# Designing a minibinder against a bulb-type lectin domain

The target was a bulb-type lectin domain-containing protein from a Cytophagales bacterium.

Target sequence: MVKINANGEKVWDKTFGGIIKNLLNSMIATSDGGFLLGGSSDSPISGNKTAGKYGSYDYWVVKINANGEKVWDKAFGGSDGDFLSSMIATSDGGFLLGGYSFSPISGNKTATNYGDSDYWVVKIK

Starting binder: SVEIVDLRFDNLTPEQREFMVMMIEQMIERLSSLLDKKKKSGSVSSSLESAVEEVLKDARKFEDDYKKGEADAREGQELMRKMNRLMAKLMQ

Backbone model:
């Protein structure tokens, strides 16, 4: 991730991920001047990823401050693939994460699928 | 705290409704993009292509109706699941 000022000059650059595939595909600004990065990760704890892995790809989100420093990261998923597609910040200071999941109830996933896969939403407060 | 929520298009707060609309829009875009990619490589049958195009049309109509508060929540759930299944078939 690279931050650029209004003149197109680099302010900082940062790399986020573990030792295996990481698909950070979404970013939203947060009210504290920072960002939430989101996507899916197949990485165990490694690099700057401190959230554990529950299966293959899990939802993975990284909160960073305005200087690009990691504040925290979290993973959500079950025993199979879980792929984040959408995020928003909510008015209560939390977040909604949405995507689709091939996982049964397992890991930290508690929502059942009505098929082999289903959409799956996580609320962070 | 973390709460894992099973959103089913009913009893949603305004923020949750807005989020569900955004998810539908992104699913439409992803499915449409994947279909275009598979058509270019010749990796999709005419029947699968037609099925995907039909569900995309239905999903865009549902999205418009849902934004107006005129849509059936069960229809939204069925469309999201159908788009998911077709996406999986295209990935094969």
């Amino acid at each position: 991730m690279v931050k650029i000022n209004a003149n197109g000059e680099k302010v900082w650059d940062k790399t986020f991920g573990g030792i295996i595939k990481n698909l950070l595909n979404s970013m939203i600004a947060t009210s504290d001047g920072g960002f939430l990065l989101g996507g899916s990760s197949d990485s165990p704890i490694s690099g700057n990823k401190t959230a554990g892995k529950y299966g293959s790809y899990d939802y993975w989100v990284v909160k960073i401050n305005a200087n690009g420093e990691k504040v925290w990261d979290k993973a959500f998923g079950g025993s199979d693939g879980d792929f984040l597609s959408s995020m928003i910040a909510t008015s209560d200071g939390g977040f909604l994460l949405g995507g689709y999941s091939f996982s049964p109830i397992s890991g930290n996933k508690t929502a059942t699928n009505y098929g082999d896969s289903d959409y799956w939403v996580v609320k962070i407060k | 705290s973390v709460e894992i929520v099973d959103l089913r298009f009913d009893n949603l707060t305004p923020e949750q409704r807005e989020f569900m609309v955004m998810m539908i829009e992104q699913m439409i875009e992803r499915l449409s993009s994947l279909l275009d990619k598979k058509k270019k490589s010749g990796s999709v049958s005419s029947s699968l292509e037609s099925a995907v195009e039909e569900v995309l049309k239905d999903a865009r109509k549902f999205e418009d109706d849902y934004k107006k508060g005129e849509a059936d929540a069960r229809e939204g759930q069925e469309l999201m699941r159908k788009m998911n299944r077709l996406m999986a078939k295209l990935m094969q």

All structures and binding effects described here were computed, not measured.

## The binder's strand and adjoining loop

The first mutant was Arg8→Leu/Arg81→Lys. Both binder arginines, in the loop and helix 3 respectively, had packed against target Tyr114 and formed salt bridges with Asp118. The pair was predicted to diminish binding sharply. No reliable complex emerged, perhaps because leucine cannot pair with aspartate and lysine offers a different hydrogen-bonding geometry.

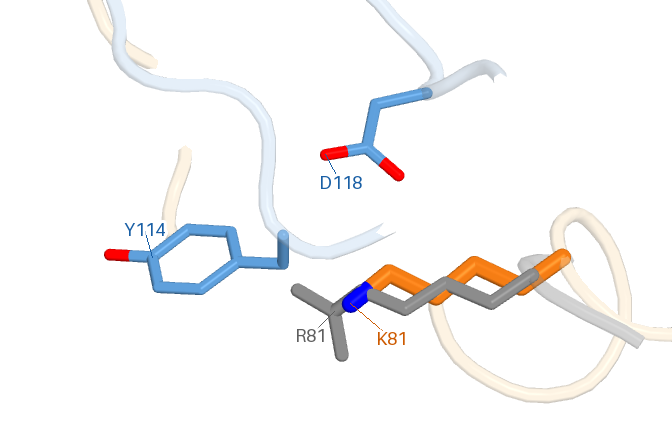
Arg81→Lys beside target Tyr114 and Asp118, with the old side chain gray, the new one orange and target residues blue. Dashes in these pictures mark polar contacts in a single prediction; the text goes by what most predictions agree on, which may be fewer bonds.

In Glu3→Gln/Ile4→Asp/Val5→Gln/Arg8→Ile, Arg8 changed along with the stretch paired to the target's strand. Glu3 had formed a salt bridge with target Lys125, Ile4 had rested on Trp120 and Val122, and Val5 had bonded to Val121 through the backbone. Predicted binding diminished greatly, and without a credible pose no single mutation could be blamed.

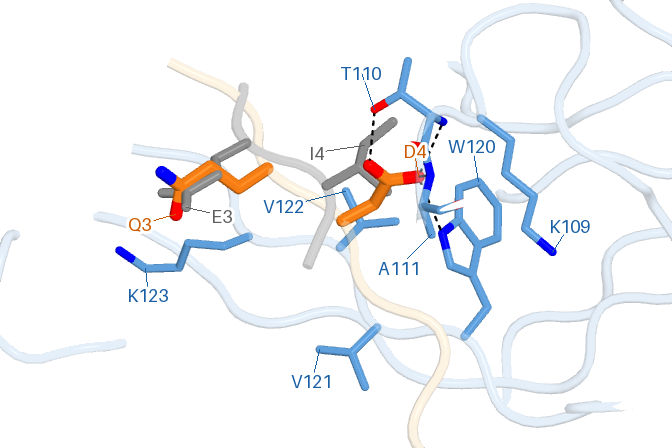
Ile4→Asp and Glu3→Gln near target Trp120, Val122 and Lys123.

Arg8→Leu/Arg30→Ala combined the loop mutation with one in helix 1, where Arg30 had only grazed target Tyr100. This was predicted to diminish binding severely, leaving the placement uncertain. Arg8 had the richer contacts and was the likelier loss.

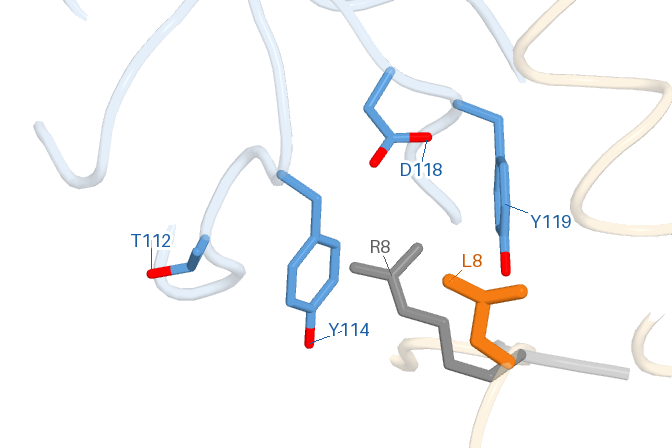
Arg8→Leu near target Thr112, Tyr114 and Asp118.

Ser1→Asp/Phe9→Trp altered a residue backbone-bonded to target Lys125 and another that brushed Tyr119. The model predicted diminished binding. It gave no dependable pose, and the old contacts did not explain why.

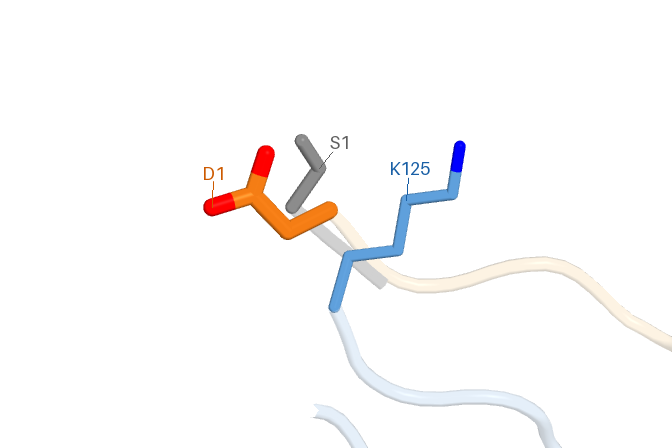
Ser1→Asp beside target Lys125.

## The strand and the face of helix 1

Ile4→Glu/Phe19→Ile replaced the strand residue on target Trp120 and Val122, and a helix 1 ring lying across Ser86 to Ile88, Leu96 to Gly98, and Val121. Together they were predicted to boost binding, and this became the working design. Glu4 hydrogen-bonded to target Thr110, Trp120 and the backbone of Thr110 and Ala111, while Ile19 kept the ring's contacts except Leu97. The carboxylate probably found polar partners that isoleucine could not use, though neither mutation was tested alone.

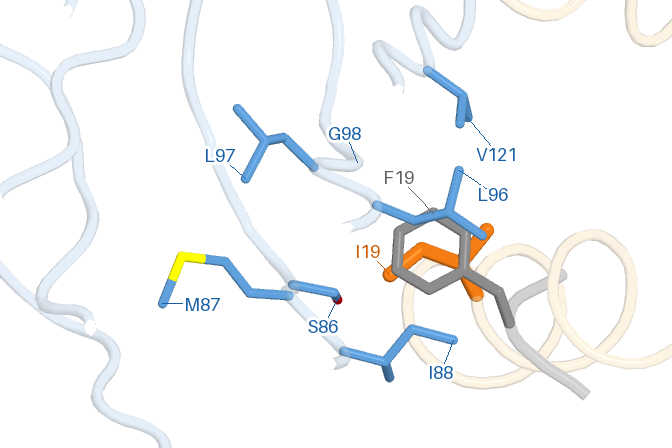
Phe19→Ile among target Ser86, Met87, Ile88, Leu96, Gly98 and Val121.

Glu4→Asp/Arg8→Trp/Glu15→Gln/Ile24→Met shortened that glutamate and replaced Arg8, now hydrogen-bonded to target Tyr114. In helix 1, Glu15 had bonded to target Ser91 and Ile24 had skimmed Tyr119. The combination was predicted to diminish binding heavily. No trustworthy complex formed; aspartate's shorter reach was one possible cause among several.

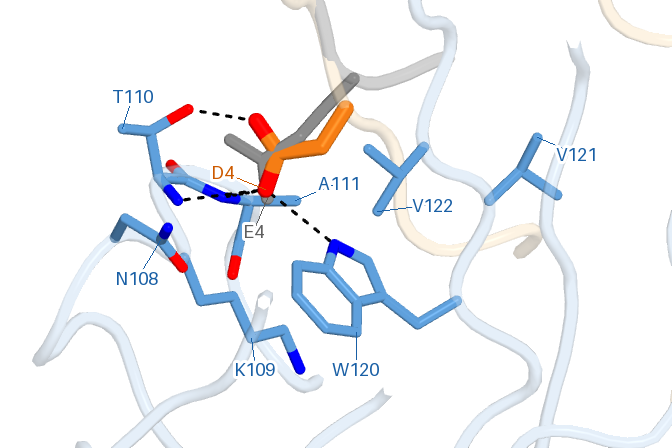
Glu4→Asp near target Thr110, Ala111 and Trp120.

Glu3→Tyr/Glu4→His changed the strand residue lying against target Lys123 and its hydrogen-bonding neighbor. Binding was predicted to diminish. Tyr3 preserved the Lys123 contacts, whereas His4 touched Ala111 and Trp120 without hydrogen bonds, making position 4 the likelier cause.

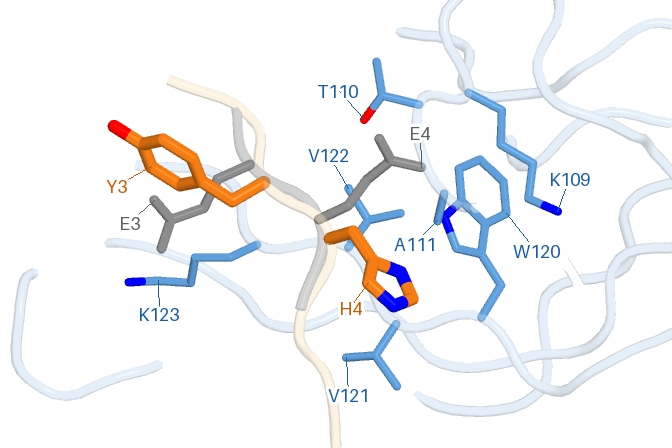
Glu4→His and Glu3→Tyr near target Ala111, Trp120 and Lys123.

Leu7→Val/Met23→Leu involved loop and helix 1 residues that both touched target Tyr119 and Val121, with Met23 also covering Gly98 and Gly99. These substitutions were predicted to diminish binding substantially. Val7 no longer reached Tyr119, and Leu23 lost Val121, suggesting thinner hydrophobic packing.

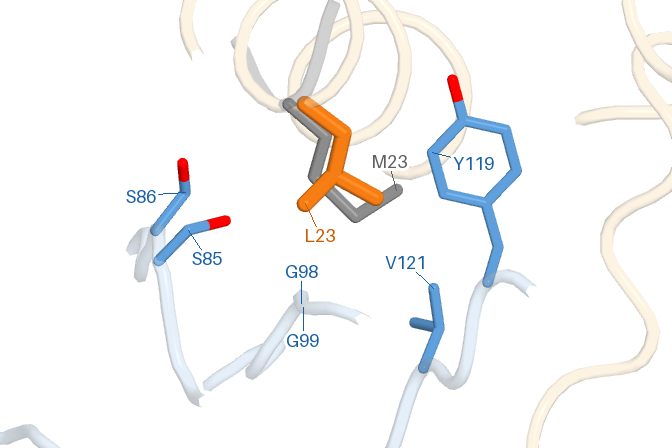
Met23→Leu near target Gly98, Gly99, Tyr119 and Val121.

Met23→Ile/Gln26→Lys changed the same methionine and a helix 1 neighbor resting on target Ser85. Predicted to boost binding, it became the working design. Lys26 stayed on Ser85, and binder Gln77 gained a hydrogen bond to target Asp118. Ile23 touched the same residues as Leu23 had, so losing Val121 was apparently tolerable, and the earlier setback may have come from Val7 or leucine's shape.

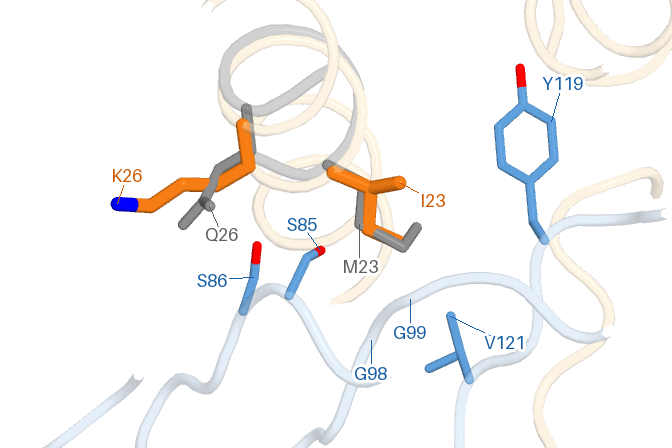
Met23→Ile and Gln26→Lys near target Ser85, Gly98, Gly99 and Tyr119.

## The strand, loop and flanking helices

Glu3→Asp/Arg8→Ile/Ala73→Tyr/Gln77→Asn altered the contacts with target Lys123 and Tyr114, plus helix 3 residues against Tyr119, including the glutamine bonded to Asp118. A steep drop in binding was predicted, with no convincing pose. Crowding by binder Tyr73 and loss of Arg8 were both plausible causes.

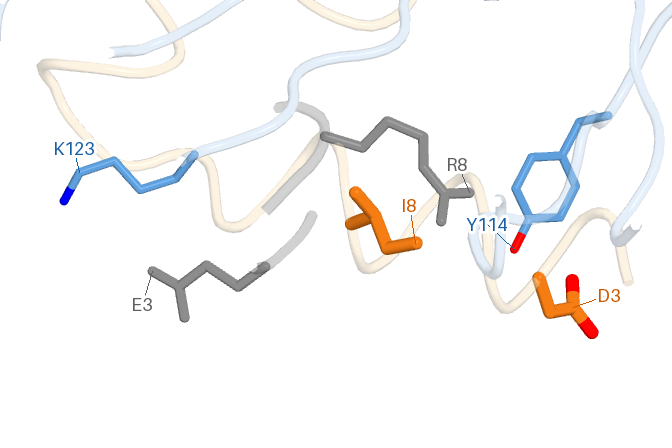
Glu3→Asp and Arg8→Ile near target Lys123 and Tyr114, with the mutant laid onto the working design's pose.

Glu3→Gln/Glu18→Tyr removed charges from a strand residue on target Lys123 and a helix 1 residue on Ile88. The exchange was predicted to diminish binding. Tyr18 still touched Ile88, but Gln3 kept only its backbone bond to Lys123, possibly because a neutral side chain was less attracted to the lysine.

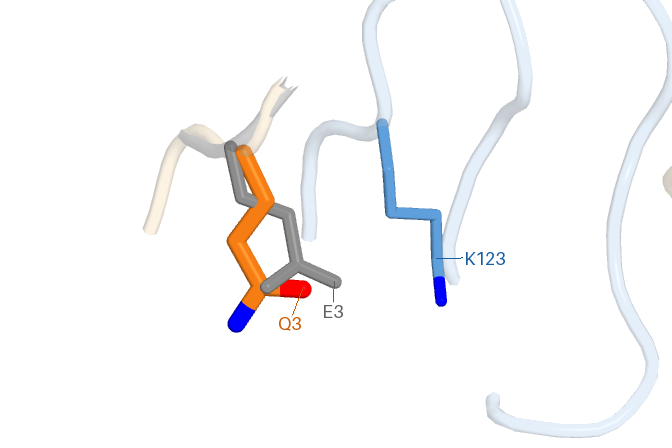
Glu3→Gln beside target Lys123.

Glu4→Asn/Arg8→Glu replaced the residues bonded to the target's Thr110 region and Tyr114. Binding was expected to diminish markedly. Asn4 bonded to Trp120 and the backbone of Asn108 and Thr110 but lost Ala111. Glu8 made no stable contact, perhaps repelled by target Asp118.

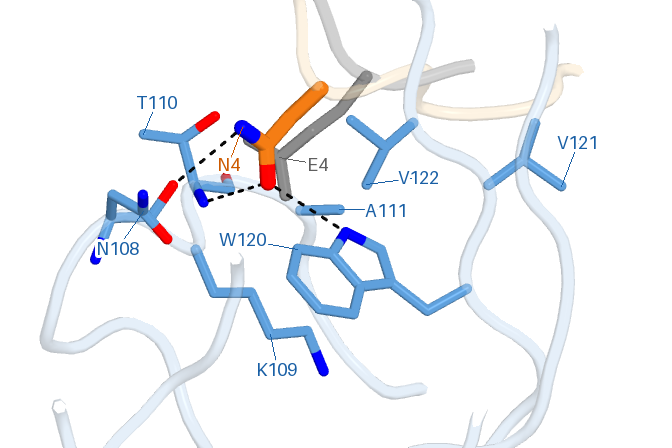
Glu4→Asn near target Asn108, Thr110, Ala111 and Trp120.

Ser1→Trp/Glu4→Leu/Ile23→His/Asn84→Tyr changed the strand's contacts with target Lys125 and Thr110, the helix 1 residue over Gly98 and Gly99, and a helix 3 asparagine bonded to Ser117. This was predicted to diminish binding greatly, and no pose was reliable. Leucine could not have made Glu4's side-chain hydrogen bonds, though any of the mutations might have contributed.

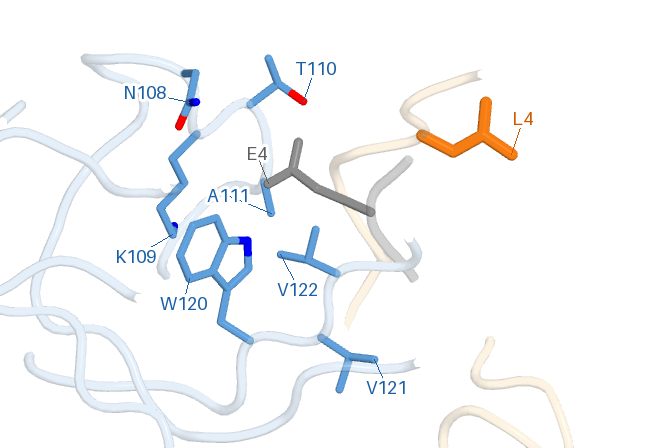
Glu4→Leu near target Thr110, Ala111 and Trp120, with the mutant superimposed on the working design's pose.

Arg8→Glu/Glu18→Ala/Ile23→Met/Lys26→Gln changed the residues on target Tyr114 and Ile88 and restored the original residues over Gly98 and Ser85. Predicted binding diminished sharply. Glu8 and Ala18 scarcely reached the target, and while Met23 regained Val121, binder Ile19 lost it and Gly98. The loop and helix probably both sat less snugly.

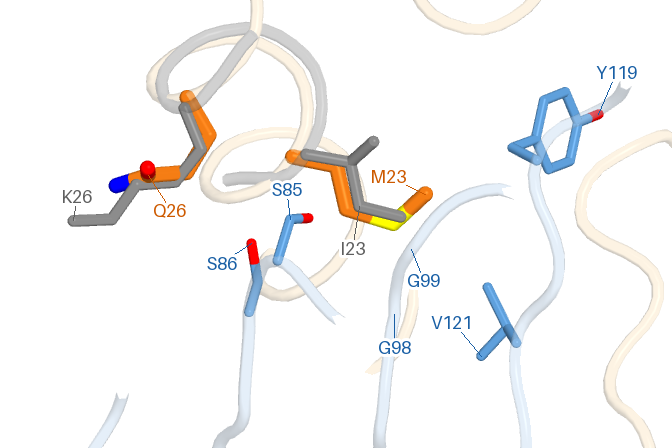
Ile23→Met and Lys26→Gln near target Ser85, Gly98 and Val121.

## Helices 1 and 3 around the target's tyrosines

Met20→Trp/Arg85→His replaced a helix 1 residue on target Tyr119 and a helix 3 salt bridge to Asp116. The pair was predicted to diminish binding considerably. His85 made no lasting contact. Trp20 still touched Tyr119, but binder Gly76 lost its backbone bond to that tyrosine, so the bulky ring may have disturbed the fit.

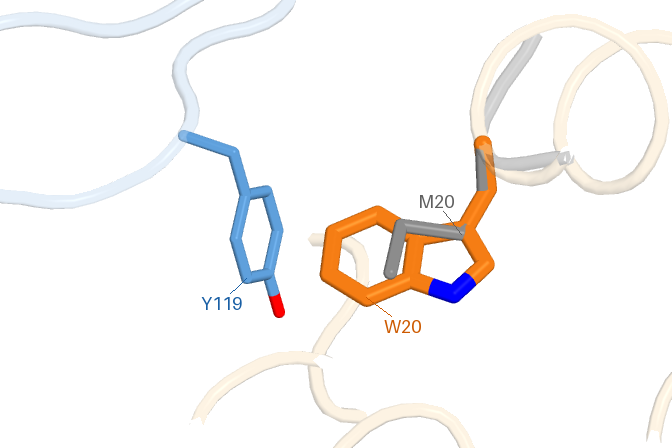
Met20→Trp against target Tyr119.

In Met20→Ile/Met22→His/Met27→Arg/Met80→Leu, the outgoing Met20 and helix 3's Met80 had touched target Tyr119. Along helix 1, Met22 had contacted target Ser86 and Ile88, and Met27 had touched Tyr100. The set was predicted to boost binding and was carried forward. Ile20 kept Tyr119, Leu80 reached both tyrosines, and His22 and Arg27 hydrogen-bonded to Ser86 and Tyr100 respectively. Branched packing residues bordered by polar ones probably suited this surface, though their contributions were not separated.

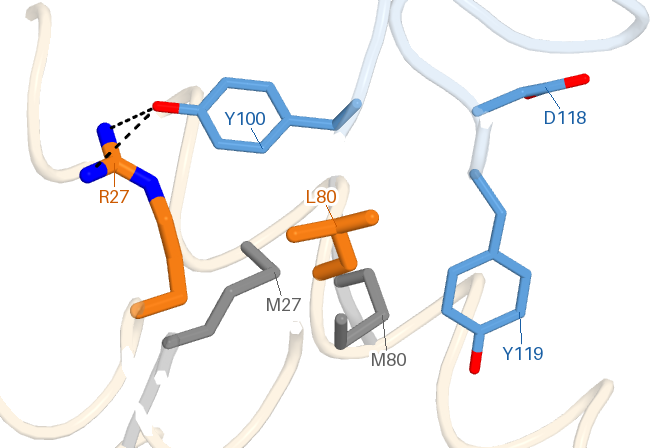
Met80→Leu and Met27→Arg near target Tyr100, Asp118 and Tyr119.

## What this target wants

That mutant was the best overall, with a confidently modelled interface and much stronger predicted binding than the start. It carried Ile4→Glu/Phe19→Ile/Met20→Ile/Met22→His/Met23→Ile/Gln26→Lys/Met27→Arg/Met80→Leu.

Final binder: SVEEVDLRFDNLTPEQREIIVHIIEKRIERLSSLLDKKKKSGSVSSSLESAVEEVLKDARKFEDDYKKGEADAREGQELLRKMNRLMAKLMQ

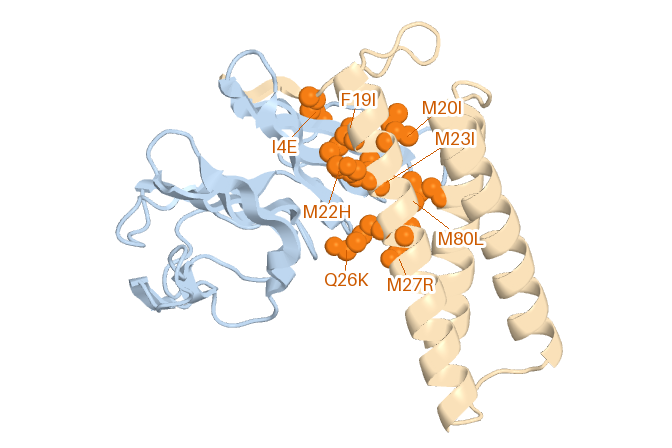
The final complex, with the target pale blue, the binder pale orange and side chains differing from the start as orange spheres.

The predictions favored a binder strand paired with target Val121, Lys123 and Lys125, keeping Glu3 and placing Glu4 against Thr110, Ala111 and Trp120. Over the target's Ile88, Gly98, Tyr119 and Val121 surface, they favored branched aliphatic side chains: Leu7, Ile19, Ile20, Ile23 and Leu80. Around that patch, the best design used polar partners: binder Glu15 for target Ser91, His22 for Ser86, Arg27 for Tyr100, Arg81 for Asp118, Asn84 for Ser117 and Arg85 for Asp116.

Every mutant replacing binder Arg8 or Glu3, or substituting for Glu4 once it was present, had weaker predicted binding. So did those that shortened Leu7 or put large rings at binder positions 20 or 73, beside target Tyr119. Since mutations always came in groups, these are tendencies, but the predictions favored avoiding such changes.